Mutations in a nanobody designed against a Rhipicephalinae MADF domain-containing protein

The starting design was a 123-residue nanobody modelled against a largely helical surface of a MADF domain-containing protein from Rhipicephalinae.

Target sequence, possibly one domain of the protein: MDVEAFLEEVRLYPFLYDKTLPNYKDKEEKMNRWDLIGVLFGLTGMQAMLKFKNVRDRWMKIVSGVESSTRSGAPGNAGKIKWPLFAIIDNILRRTPHYAEK

Starting nanobody: QVQLQESGGGLVQAGGSLRVSCAASGRGFSNYAIAWFRQAPGKEREFLAAMLLSGAASYGDSVRGRFTISRDYAKNSVDLQLDGLRPEDTAVYYCAAIDPNGVGGSEELIKYWGQGTQVTVSS

All structures and effects described here were computed, and none was confirmed by experiment. Numbering is sequential along each chain and follows no antibody scheme.

The nanobody's framework residue F47 and CDR2 residues A50, L52 and S58 gathered around target L40 and F41, while S54 hydrogen-bonded to target E9. Framework D61 and R64 met target M1. In CDR3, I98 and L109 lay along the target helix between D35 and L40, and the backbone of P100 hydrogen-bonded to target R33. Each design was compared with its parent sequence, the best design up to that point.

(1) L52→F enlarged a CDR2 leucine that rested against target E9, L40 and F41. Under this mutation the predicted affinity hardly moved, and the parent sequence was kept. Phenylalanine touched the same residues, while binder R64 gained a hydrogen bond to the target M1 backbone and binder I110 reached target V39. The ring apparently fitted here without adding anything useful.

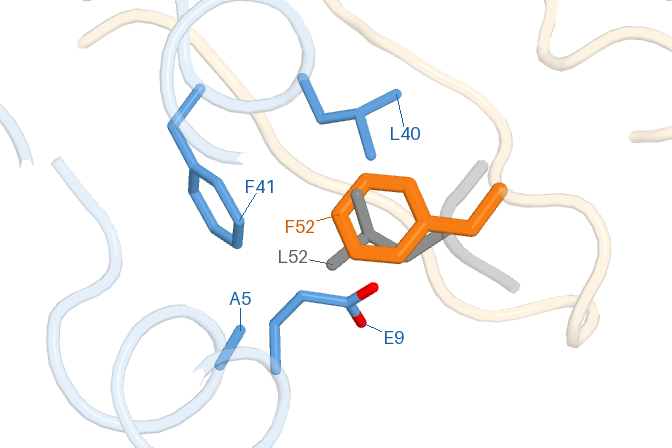
L52→F beside target A5, E9, L40 and F41, with the old side chain in gray, the new one in orange and target residues in blue. Throughout, dashed lines are the polar contacts of just the one model drawn; the discussion ignores those that don't recur across predictions.

(2) G104→R replaced a CDR3 glycine that only grazed target N32 and D35. In terms of predicted binding, this was an improvement, and the design became the parent sequence. Arginine merely brushed N32, although binder I110 gained contact with target V39. A positive charge near the acidic D35 or a resettling of the loop may have helped, but the arginine's own contacts explained little.

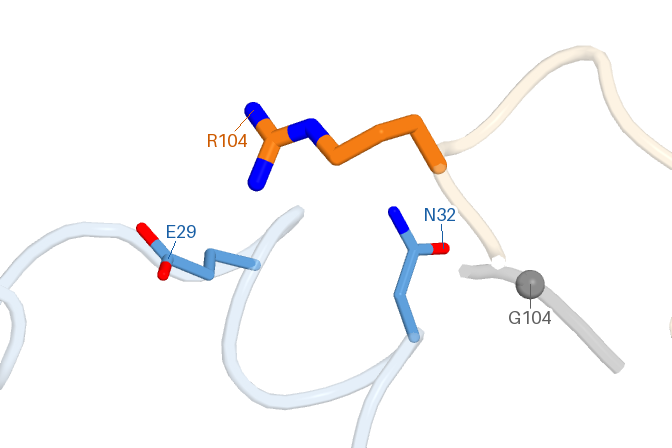
G104→R with target E29 and N32, the old binder laid onto the new pose.

(3) P100→L removed the CDR3 proline whose backbone hydrogen-bonded to target R33. Computed affinity was lower than that of the parent sequence, and the mutation was dropped. Leucine kept the bond and reached target L36, but binder L109 lost its own contact with L36. The design may have traded one contact for another while giving up the rigidity of proline.

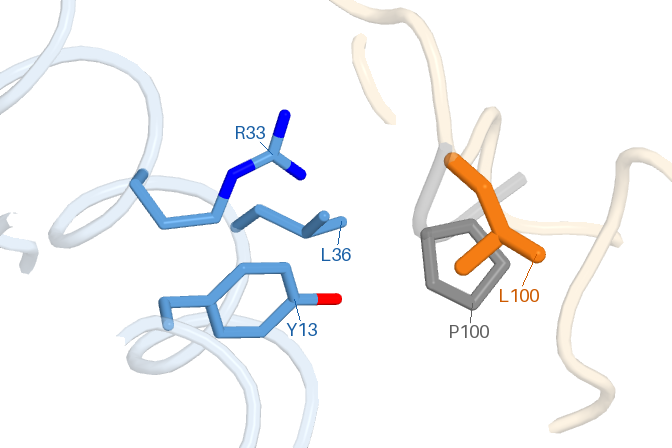
P100→L with target Y13, R33 and L36.

(4) V103→T put a hydroxyl in place of a methyl group on a CDR3 valine that touched target L36. Introducing it produced no clear shift in predicted binding, so valine stayed. Threonine had no consistent target contact, which suggested that this hydrophobic contact had contributed little.

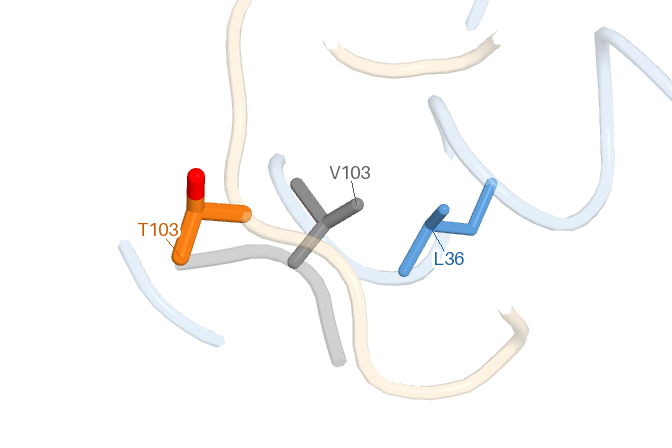
V103→T with target L36.

(5) N101→H changed a CDR3 asparagine in marginal contact with target R33. The affinity prediction came back essentially flat, leaving the parent sequence in place. Histidine likewise only skimmed R33, so neither side chain seemed to bear much of the interface.

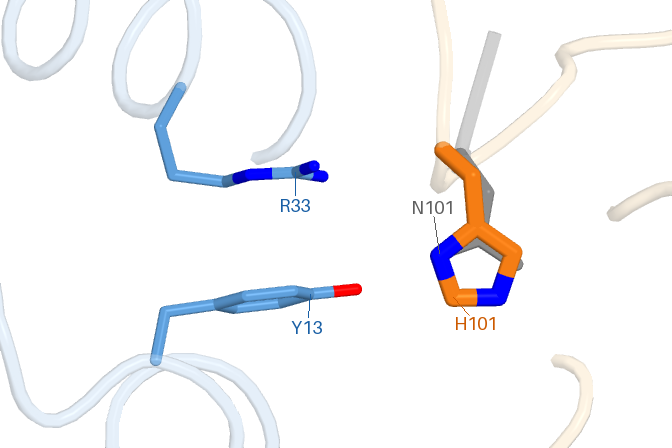
N101→H with target Y13 and R33.

(6) I110→L moved the branch point of a CDR3 side chain lying against target V39. This variant was predicted to be a weaker binder than the parent sequence and was discarded. Leucine still touched V39, so the contacts did not explain the loss. The β-branched isoleucine may have supported the loop better.

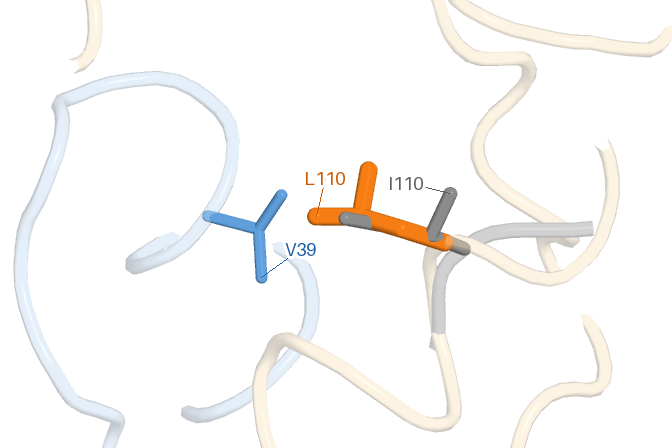
I110→L with target V39.

(7) S58→F replaced a CDR2 serine that hydrogen-bonded to the backbone of target L40 and touched F41. Predicted affinity fell steeply, and serine was retained. No reliable binding pose emerged, so new contacts could not be assigned. Phenylalanine lacks the hydroxyl needed for that bond, and its ring was probably too large for a site so close to the target backbone.

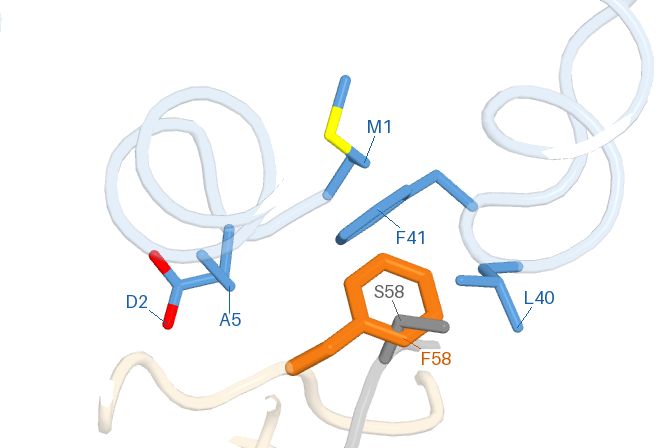
S58→F with target M1, D2, A5, L40 and F41.

(8) A33→L lengthened a CDR1 alanine that touched target L40. For modelled binding this was a step forward, and the design became the parent sequence, carrying A33→L and G104→R. Leucine lay against L40, which binder I98 no longer touched. In CDR2, L53 and S54 gained backbone hydrogen bonds to target E9, and S54 also met target E8. The larger side chain plausibly filled space beside L40 and seated CDR2 better against the target.

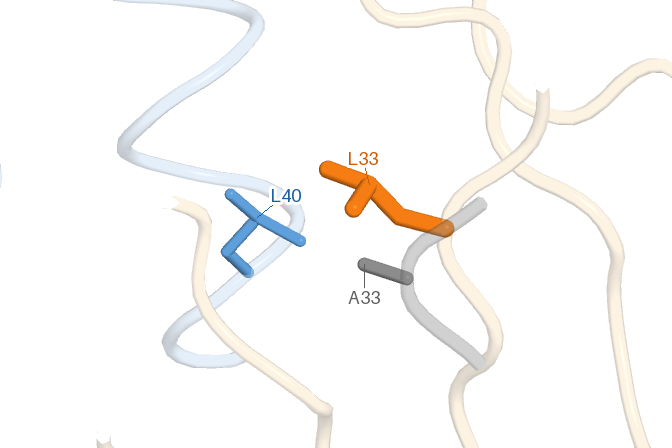
A33→L with target L40.

(9) I98→L exchanged a CDR3 isoleucine on target V39 for its isomer. Expected affinity was lower than the parent's, and the mutation was not kept. Leucine still met V39, but binder I110 lost that contact. Binder R104 also lost the packing and salt bridge that it made with target D35 in this parent sequence. The shape of I98 therefore seemed to help position the rest of CDR3.

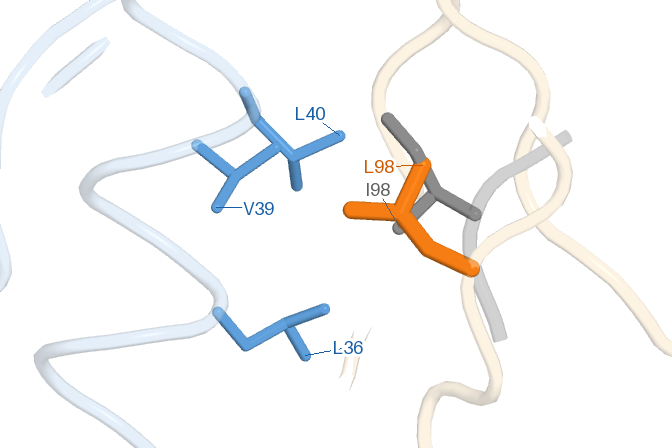
I98→L with target L36, V39 and L40.

(10) L53→I altered a CDR2 residue that hydrogen-bonded to target E9 through its backbone. The mutation brought no appreciable change in predicted binding and was not adopted. Isoleucine preserved the bond and added a contact with target L12. The useful interaction here probably belonged to the main chain, which both residues supplied.

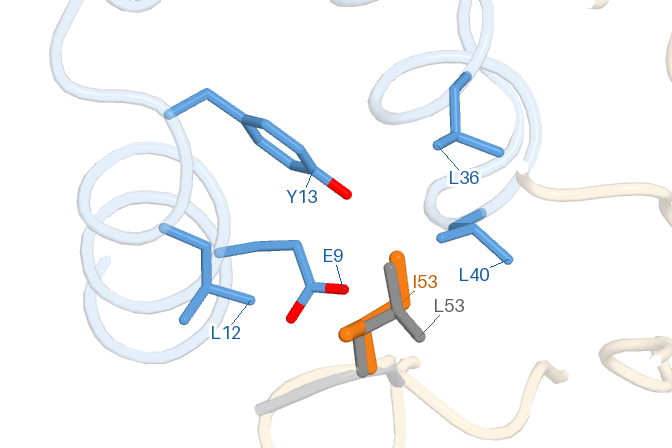
L53→I with target E9, L12, Y13, L36 and L40.

(11) L52→F was made in the parent sequence carrying L33 and R104, where the leucine still touched target E9, L40 and F41. The affinity prediction dropped sharply, and leucine stayed. The nanobody could not be placed on the target with confidence. Because the starting design had tolerated this ring, one possible cause was crowding with binder L33, which also lay against target L40.

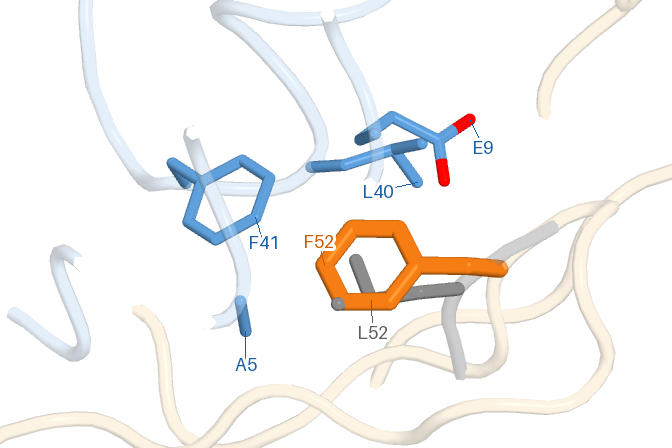
L52→F with target A5, E9, L40 and F41.

(12) S54→V replaced a CDR2 serine that touched target E8 and hydrogen-bonded to E9 through both backbone and side chain. The variant was predicted to bind about as well as the parent sequence, which was retained. Valine kept the backbone bond and rested against target E9 and L12, while binder R104 lost its packing and salt bridge with target D35. The new nonpolar contact may have offset the lost polar interactions.

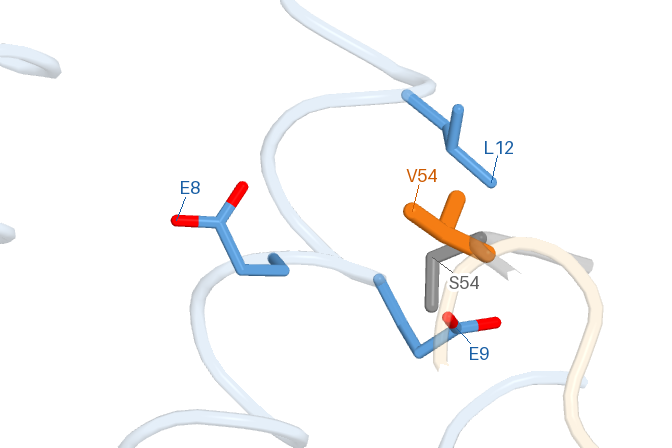
S54→V with target E8, E9 and L12.

(13) L109→P changed a CDR3 leucine lying on target D35 and L36. Computed affinity stayed about level, and the mutation was not carried forward. Proline contacted D35, L36 and also V39, although binder R104 again lost its packing and salt bridge with D35. A compact nonpolar ring was apparently enough to cover this part of the helix.

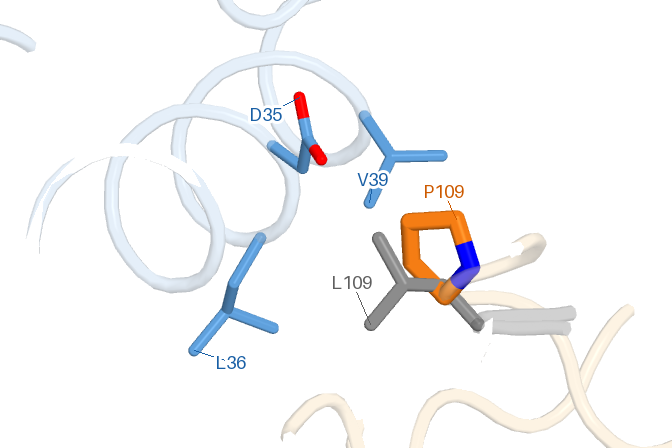
L109→P with target D35, L36 and V39.

(14) A50→P replaced a CDR2 alanine in contact with target L40. In terms of predicted binding this was a step backward, so alanine remained. Proline still touched L40, and binder S54 and A56 gained packing against target E9 and A5, respectively. However, binder S58 lost its hydrogen bond to the L40 backbone. Proline may have distorted the base of CDR2, at a cost the added contacts did not repay.

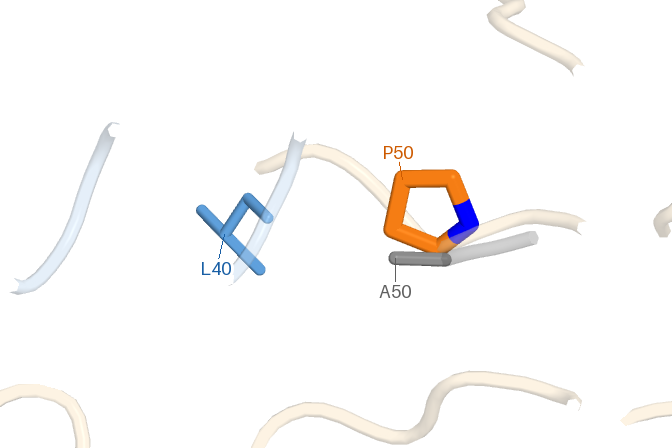
A50→P with target L40.

(15) D99→Y and L109→G were made together in CDR3, where D99 grazed target L36 and L109 lay against target D35 and L36. Predicted affinity was far lower than that of the parent sequence, and neither mutation was kept. The pose was too uncertain for contacts to be read. Glycine could have removed packing and loosened the loop, or tyrosine could have crowded it, but their effects could not be separated.

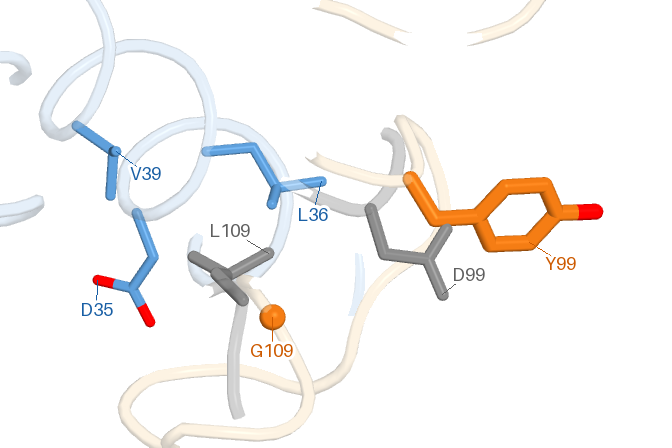
L109→G and D99→Y with target D35, L36 and V39.

(16) A56→R changed a CDR2 alanine with no stable target contact, while R104→G removed the CDR3 arginine that touched and formed a salt bridge with target D35. Introducing the pair improved predicted binding, and this design became the parent sequence. R56 lay along target E4, A5 and E8 and formed a salt bridge with E4, whereas G104 only brushed target N32 and D35. A long, positive side chain plausibly suited this acidic helix face, although neither mutation was tested alone in this background.

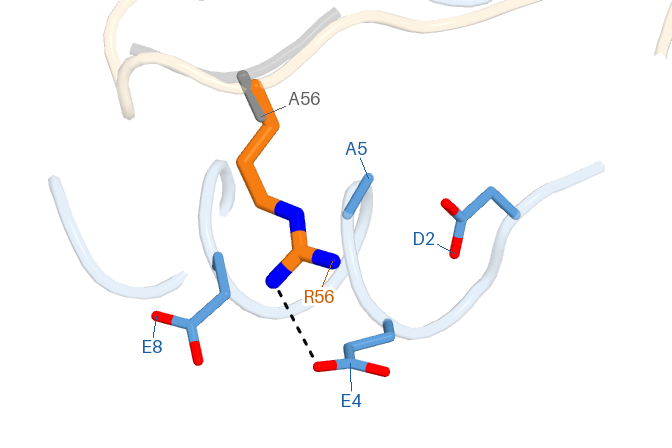
A56→R with target D2, E4, A5 and E8.

(17) L52→F was made in the parent sequence carrying L33, R56 and G104, again replacing a leucine on target E9, L40 and F41. The affinity prediction was down by a large margin, and the design was set aside. Phenylalanine touched the same residues, but binder L53 and S54 lost their backbone bonds to E9, and S54 left target E8. These were the interactions that had appeared with A33→L. Both backgrounds in which the ring was harmful contained L33, suggesting that L33 and F52 together were too bulky for CDR2 to sit closely.

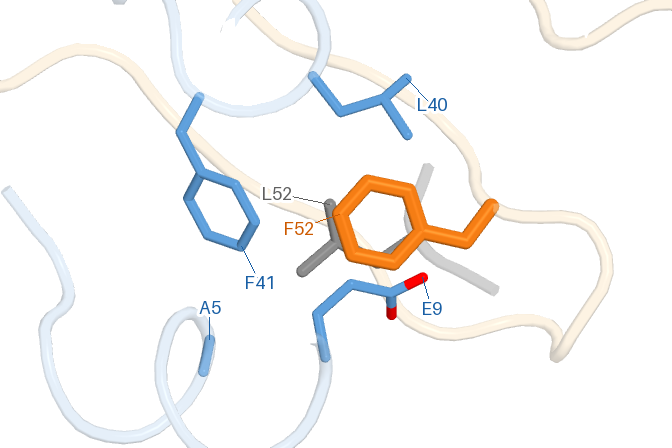
L52→F with target A5, E9, L40 and F41.

(18) L33→W further enlarged the CDR1 residue resting on target L40. This variant was predicted to be a much weaker binder than the parent sequence and was discarded. Tryptophan reached target L36 as well as L40, and binder P100 and G102 gained backbone hydrogen bonds to target R33 and N32, respectively. Meanwhile, binder L52 lost its contact with target E9, L53 its backbone bond to E9, and S54 its contact with target E8. The indole probably overfilled the site and pushed CDR2 away from that helix.

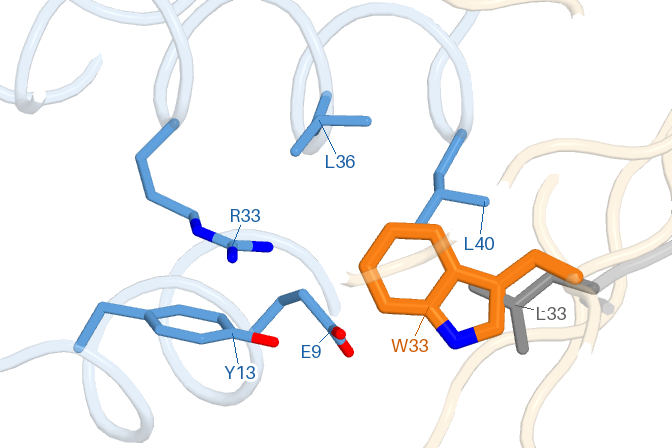
L33→W with target E9, Y13, R33, L36 and L40.

Design 16 was the best overall, with a confidently modelled interface and far better predicted binding than the starting design. Because position 104 had returned to glycine, it differed from the start only by A33→L and A56→R.

Final nanobody: QVQLQESGGGLVQAGGSLRVSCAASGRGFSNYLIAWFRQAPGKEREFLAAMLLSGRASYGDSVRGRFTISRDYAKNSVDLQLDGLRPEDTAVYYCAAIDPNGVGGSEELIKYWGQGTQVTVSS

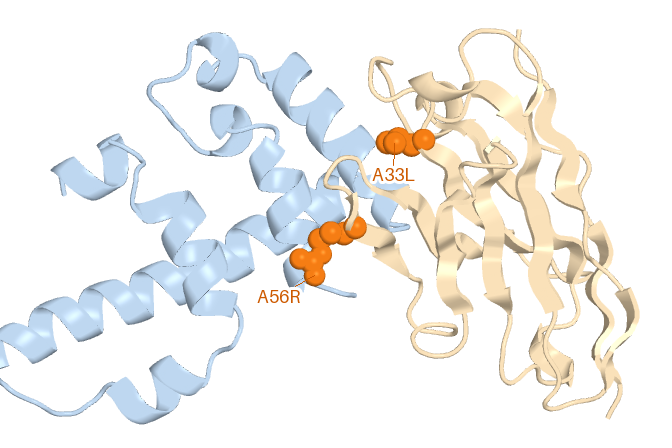
The whole final complex, with the target in pale blue, the binder in pale orange and the side chains that differ from the start as orange spheres.

Taken together, the predictions favored a binder that enclosed target L40 and F41 with closely fitted hydrophobic side chains. Binder L33, F47, A50 and L52 formed this core, with leucine preferred at 33 over both alanine and tryptophan, and a small serine at 58 bonded to the target backbone. On the acidic helix bearing target E4, E8 and E9, they favored backbone hydrogen bonds from binder positions 53 and 54, whose side chains tolerated modest change. Arginine at 56 complemented the same helix, though its benefit was seen only alongside R104→G. Against target V39, isoleucine was preferred to leucine at binder positions 98 and 110, while either leucine or proline served at 109, and positions 101 and 103 accepted the substitutions tried.

The predictions disfavored aromatic bulk near the core, namely tryptophan at binder position 33, phenylalanine at 58 and, with L33 present, phenylalanine at 52. They also disfavored proline at 50, leucine in place of P100, and the pairing of D99→Y with L109→G. Additional contacts did not improve predicted binding when they came at the expense of CDR2's hydrogen bonds to target E9 or the L40 backbone.